Client: How does a small helical binder hold on to a surface that mixes charged side chains, which favor water, with exposed greasy ones? My target is the C1q domain of human adipolin.

Target sequence: LRLVGEAFHCRLQGPRRVDKRTLVELHGFQAPAAQGAFLRGSGLSLASGRFTAPVSGIFQFSASLHVDHSELQGKARLRARDVVCVLICIESLCQRHTCLEAVSGLESNSRVFTLQVQGLLQLQAGQYASVFVDNGSGAVLTIQAGSSFSGLLLGT

Starting minibinder, 63 residues: GRPFSPAQQALVREFMRFLPGYEARMAAAGRGPDDDSDYESEAAAEDAYQYKRYLAQYESLLQ

A model of the two together, with the target as the first chain:
């Protein structure tokens, strides 16, 4: 078996508030200190939350966000367009380019839910990928600390 | 920094084309371009949301 050249798993260091109807890039991750945690390779910047591909290749990325929407609960108005998206975008281009995306409505009585995206992206050397949250609702949402971003180089 | 790729340049051009119209619509409504107060209509709310999406991506590109 070949050793994997790029593999990482990191977690959001602190909670991140996302204003109503706002798109944000997530920054400020930390490597888990626990047994089994890993950071292999040189592509991930924990401070920026950006993975910069050191070589061109196909990468698997995932993000698992714990979304606290308690500020929306009890509001009388929920609309069909009130959704939250997690995206993994190449070079900060989230609107007209290939990205990984998962979408959730906000109709639950639960105050916290998990929103997860996973998939494959082709990156050229020097391009970066990073996690965005698109809060399409009318209330502030909080992305909890411990939400995660992971990546793996599958092949060149 | 690297120079913007053609795709990044296209996003910036789209934002620059969108911006004068948005600013004029906000001024006609008595609002500044970053005003996020509740809007009178769905169309105005969607307009402001599109502005925020362009701005977030543009600011991210500049980091």
């Amino acid at each position: 078996l070949r050793l994997v050249g790029e593999a990482f798993h990191c977690r959001l260091q602190g909670p991140r508030r996302v204003d109503k109807r706002t798109l944000v890039e997530l920054h400020g991750f930390q490597a888990p200190a626990a047994q089994g945690a890993f950071l292999r390779g040189s592509g991930l910047s924990l401070a920026s939350g950006r993975f910069t591909a050191p070589v061109s290749g196909i990468f698997q990325f995932s993000a698992s966000l714990h979304v606290d929407h308690s500020e929306l609960q009890g509001k009388a108005r929920l609309r069909a367009r009130d959704v939250v998206c997690v995206l993994i975008c190449i070079e900060s281009l989230c609107q007209r380019h290939t990205c990984l995306e998962a979408v959730s409505g906000l109709e639950s009585n639960s105050r916290v839910f998990t929103l997860q995206v996973q998939g494959l992206l082709q990156l050229q050397a020097g391009q970066y990928a990073s996690v965005f949250v698109d809060n399409g609702s009318g209330a502030v949402l909080t992305i909890q600390a411990g939400s995660s971003f992971s990546g793996l180089l599958l092949g060149t | 920094g690297r120079p913007f790729s053609p795709a990044q340049q296209a996003l910036v051009r789209e934002f620059m084309r969108f911006l004068p119209g948005y600013e004029a619509r906000m001024a006609a409504a008595g609002r500044g371009p970053d005003d996020d107060s509740d809007y009178e209509s769905e169309a105005a709310a969607e307009d402001a949301y599109q502005y925020k999406r362009y701005l977030a991506q543009y600011e991210s590109l500049l980091q």

Consultant: It has to replace the water it displaces with suitable partners. Every structure and binding verdict here comes from computation, not experiment. Each trial is compared with the current lead, initially your starting design.

Client: What does R31->G do?

Consultant: The predicted effect is neutral, so the lead stays. Neither arginine nor glycine at this binder loop position keeps a lasting contact with the target, which probably explains the indifference.

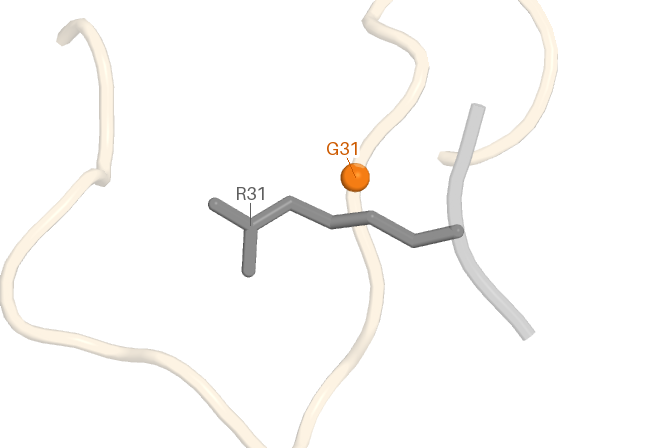
Close-up of R31->G, old side chain gray and new orange; target residues, blue in close-ups, are too distant to appear here. Each close-up shows one of several predicted models, with close polar atoms joined by dashes; the text goes by what most predictions agree on, which may be fewer bonds.

Client: And R2->Q/Q8->K/Y49->W?

Consultant: That is expected to be a far weaker binder, and is set aside. In the lead, Q8 on helix 1 hydrogen-bonds to target E91 and touches L93. Y49 on helix 2 rests against target R21, D134 and G136, hydrogen-bonding to D134. The variant cannot be placed reliably on the target. Disturbing either polar site could be responsible, but these mutations and the one at loop position 2 cannot be separated.

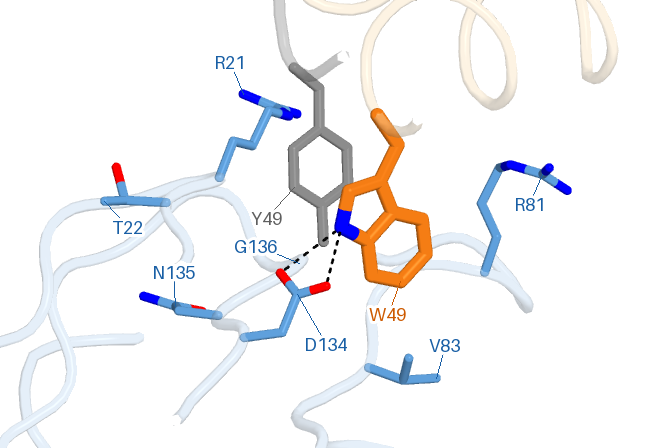
Close-up of Y49->W with target residues including R21, D134 and G136.

Client: What about L55->K/L61->M, both on helix 2?

Consultant: The predicted effect is strongly positive, and this becomes the current lead. Position 55 has no persistent target contact either way. Binder L61 lay against target S92, whereas methionine only grazes E91, S92, L93 and Y128. Elsewhere, binder Q8 settles against target E91, and binder K52 against target R21. Lysine may suit an exposed position better than leucine, but the contacts hardly explain so large a gain, and neither mutation can claim it alone.

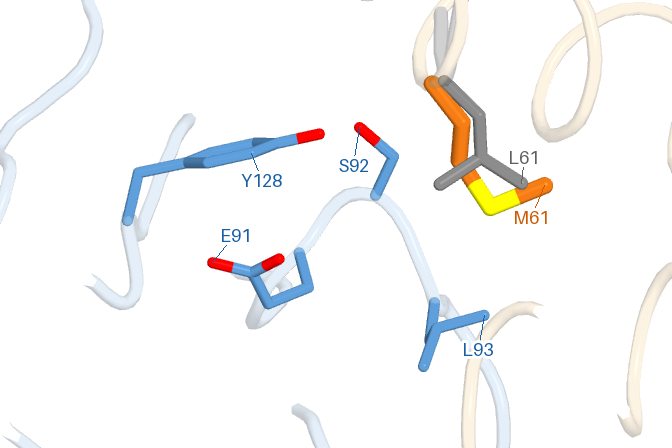
Close-up of L61->M with target E91, S92, L93 and Y128.

Client: How does Q9->R/D35->Y/S37->D fare?

Consultant: Predicted binding is about the same, and the lead stands. Position 9 on helix 1 and loop positions 35 and 37 engage no target residue consistently, before or after. Salt bridges shift elsewhere, without net benefit.

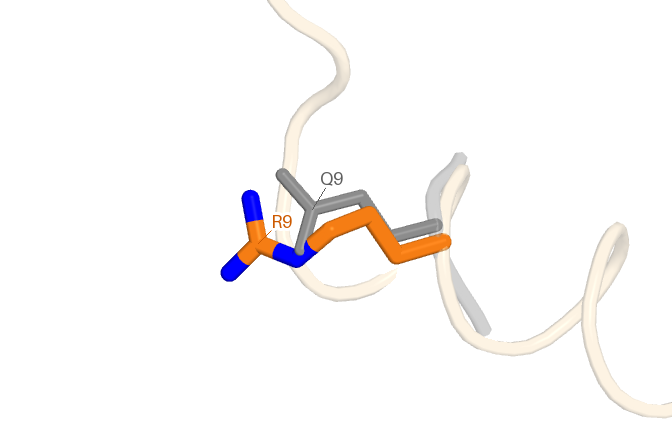
Close-up of Q9->R, with no target residue near enough to draw.

Client: What happens with L11->F/Q57->M?

Consultant: The predicted effect is negligible, so the lead is unchanged. On helix 1, phenylalanine keeps leucine's contact with target L93 and also reaches Q95. On helix 2, Q57 touched target L23 and C94 and hydrogen-bonded to the C94 backbone. Methionine gives up that bond and lies along target L93, C94 and Q95. Added packing may offset the lost bond.

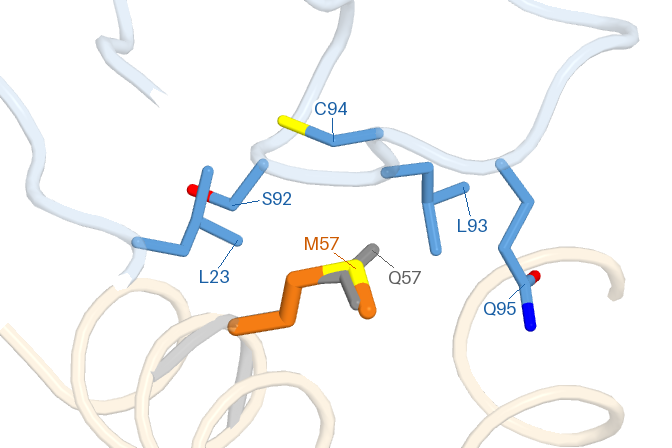
Close-up of Q57->M with target L23, L93, C94 and Q95.

Client: And Q57->M alone?

Consultant: It is expected to bind about as well as the lead, and is not adopted. Methionine meets target L93 and C94, while binder R53 takes over hydrogen bonding to the C94 backbone. Glutamine's amide therefore seems dispensable here.

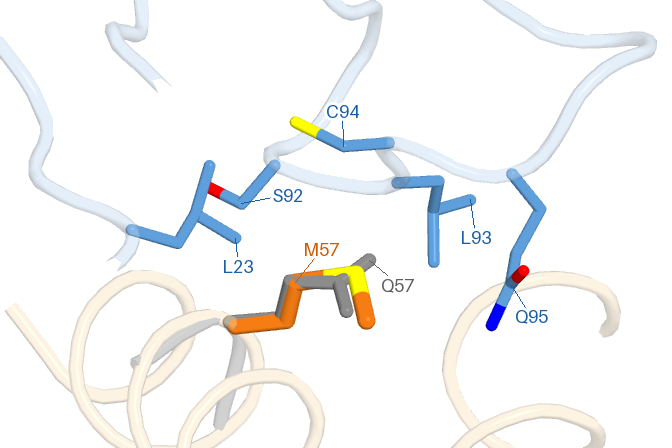
Close-up of Q57->M among target L23, S92, L93, C94 and Q95.

Client: What comes of Y49->N/R53->L?

Consultant: A weaker binder is expected, so the lead stays. Asparagine, much shorter than tyrosine, loses the contacts with target R21, D134 and G136. Along the same helix, binder R53 touched target L23 and formed a salt bridge with D134; leucine instead meets target Q95. Both mutations remove a partner of D134, a plausible cause, though their shares are unknown.

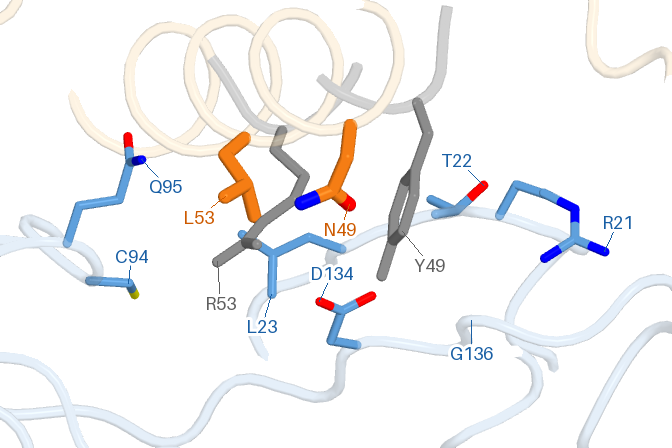
Close-up of Y49->N/R53->L with target R21, L23, Q95, D134 and G136.

Client: How about E40->D/K52->R?

Consultant: No real change is predicted, and neither is kept. Binder loop position 40 stays clear of the target. On helix 2, K52 hydrogen-bonded to target T22 and the backbones of K20 and R21; arginine retains only the bond and packing with R21. Both mutations preserve charge, which may help explain the tolerance.

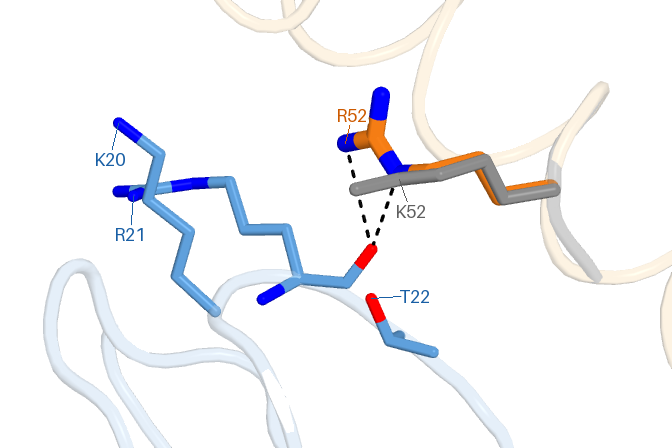
Close-up of K52->R with target K20, R21 and T22.

Client: What does D38->E/Q57->F/S60->N give?

Consultant: The predicted effect is strongly negative, and the variant is dropped. In the lead, S60 near the end of helix 2 hydrogen-bonds to target E25, R50 and S92 and sits against F132. Binder Q57 bonds to target C94, and loop residue D38 pairs with target K20. No trustworthy arrangement emerges for the variant. Asparagine may overfill serine's polar niche, or the rigid phenylalanine may fit poorly, but no single culprit is established.

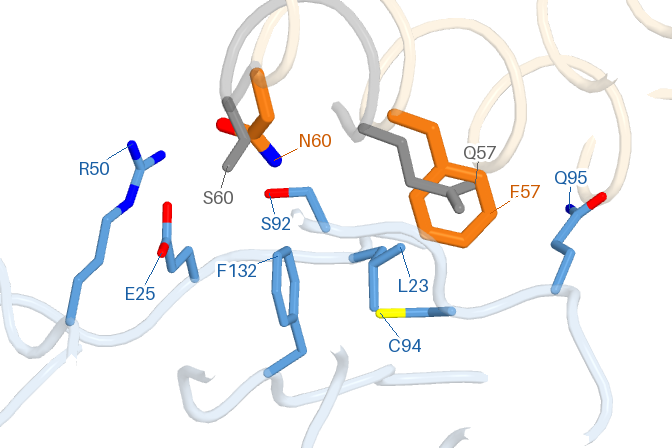
Close-up of Q57->F/S60->N with target E25, R50, S92, C94 and F132.

Client: And A7->V/E42->Y?

Consultant: This is expected to be a weaker binder, so the lead holds. On helix 1, valine makes fuller contact with target L93 than alanine did. On helix 2, tyrosine trades glutamate's salt bridges to target R79 and R81 for contact with L78. Losing that charge pairing is the likelier cost, although the mutations are not separated.

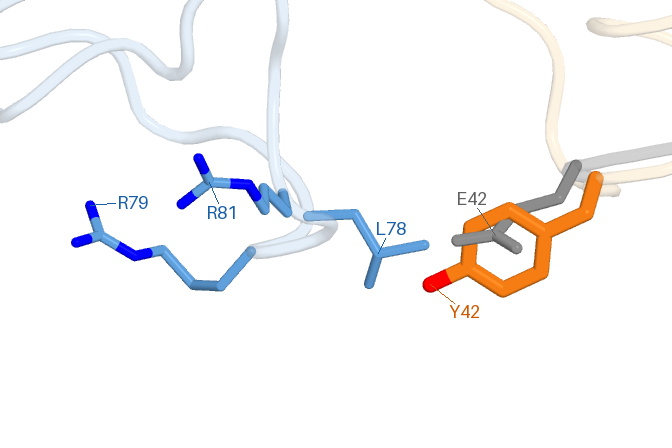
Close-up of E42->Y with target L78, R79 and R81.

Client: What about L11->F/A45->E/Q57->M?

Consultant: The predicted effect is slightly positive, and all three enter the current lead. Binder F11 touches target L93 and Q95, and M57 touches target L23, C94 and Q95. On helix 2, A45 had no regular partner, but glutamate reaches far enough to form salt bridges with target R21 and R79. Since L11->F/Q57->M was neutral on the same lead, A45->E appears to supply the small gain in this setting, probably by complementing those arginines.

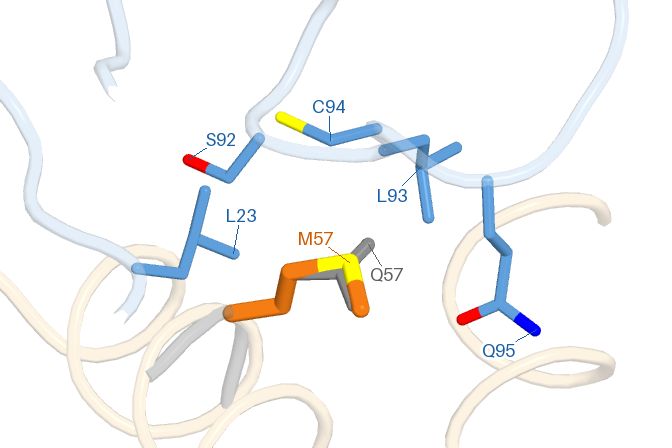
Close-up of Q57->M beside target L23, C94 and Q95.

Client: How does D38->P do?

Consultant: It is expected to be a stronger binder, and becomes the current lead. The binder's aspartate formed a salt bridge with target K20, while proline has no lasting partner, so the contacts do not explain the gain. Proline restricts backbone motion and might steady the loop before helix 2, but that is conjecture.

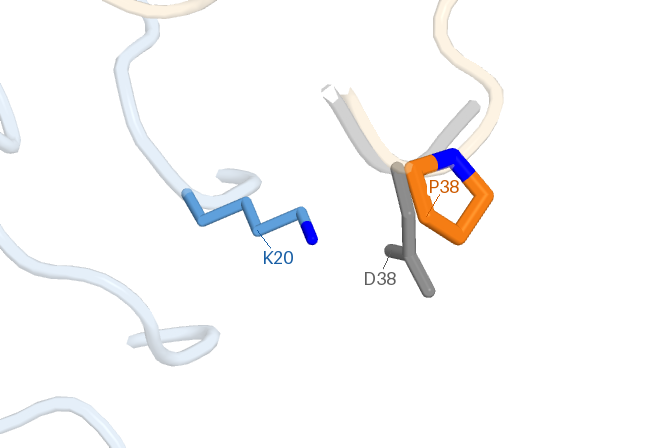
Close-up of D38->P with target K20.

Client: What happens with E23->L/E45->A/K55->L?

Consultant: The predicted effect is negative, and the lead is retained. Alanine at binder position 45 forfeits the salt bridges to target R21 and R79, consistent with glutamate's earlier benefit. Binder positions 23, on helix 1, and 55 remain off the interface, yet swapping their charges for greasy leucines might also contribute.

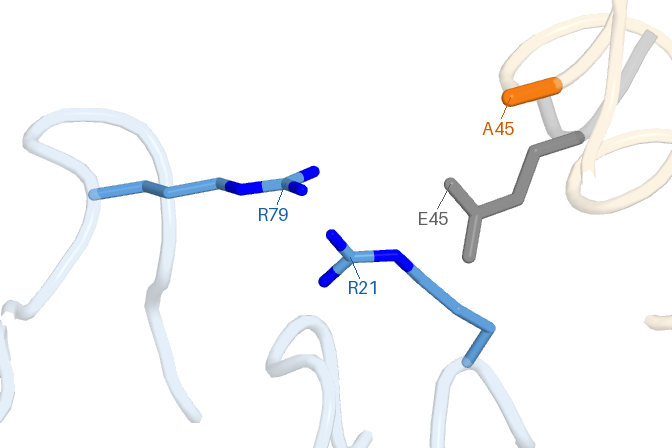
Close-up of E45->A with target R21 and R79.

Client: And R2->S/Y49->H/R53->L?

Consultant: Predicted binding is essentially level, so these are not carried forward. Serine loses the hydrogen bond from binder R2 to the target G126 backbone. Histidine gives up contact with target G136 but still touches R21 and hydrogen-bonds to D134, and leucine keeps arginine's contact with target L23. Set beside Y49->N/R53->L, this suggests that a hydrogen-bonding ring at 49 matters more than arginine at 53, though the backgrounds differ.

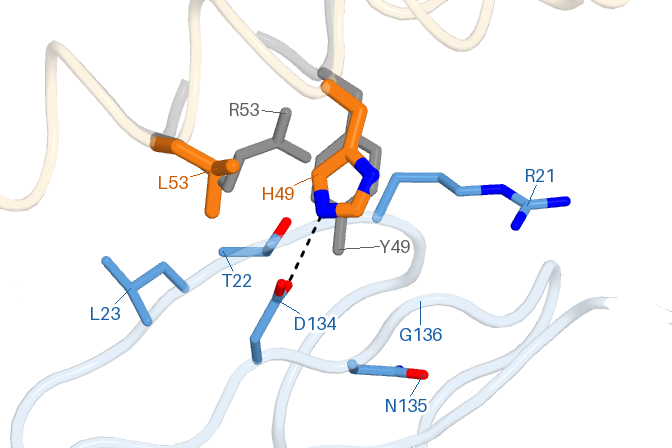
Close-up of Y49->H/R53->L with target R21, L23, D134 and G136.

Client: Which design comes out best overall?

Consultant: The one carrying L11->F/D38->P/A45->E/L55->K/Q57->M/L61->M. It is expected to be a far stronger binder than the start, and its interface is modelled with confidence.

Its sequence: GRPFSPAQQAFVREFMRFLPGYEARMAAAGRGPDDDSPYESEAAEEDAYQYKRYKAMYESMLQ

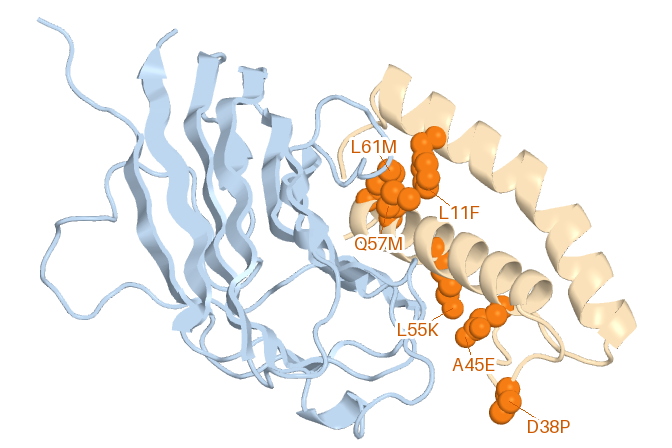
The whole final complex, target pale blue and binder pale orange, with side chains that differ from the start as orange spheres.

Client: So what does this target want from a binder?

Consultant: The predictions favor an interface carried mainly by helix 2. Glutamates at binder positions 42 and 45 answer the target's R21, R79 and R81. Tyrosine or histidine at 49 lies against target R21 while bonding to D134, and a small serine at 60 fits among target E25, R50 and S92. Nonpolar binder residues F11, A56, M57 and M61 cover the target's L23, L93 and C94 region, although leucine at 11 and glutamine at 57 serve about as well. Alongside them, binder Q8 bonds to target E91.

Away from direct contact, the predictions favor proline at 38, and lysine at 55 in company with methionine at 61. They argue against removing the helix 2 glutamates that face the arginines, or leaving target D134 without a partner. Lysine at 8, tryptophan at 49, phenylalanine at 57 and asparagine at 60 also deserve caution, though each appears only in combination with other mutations.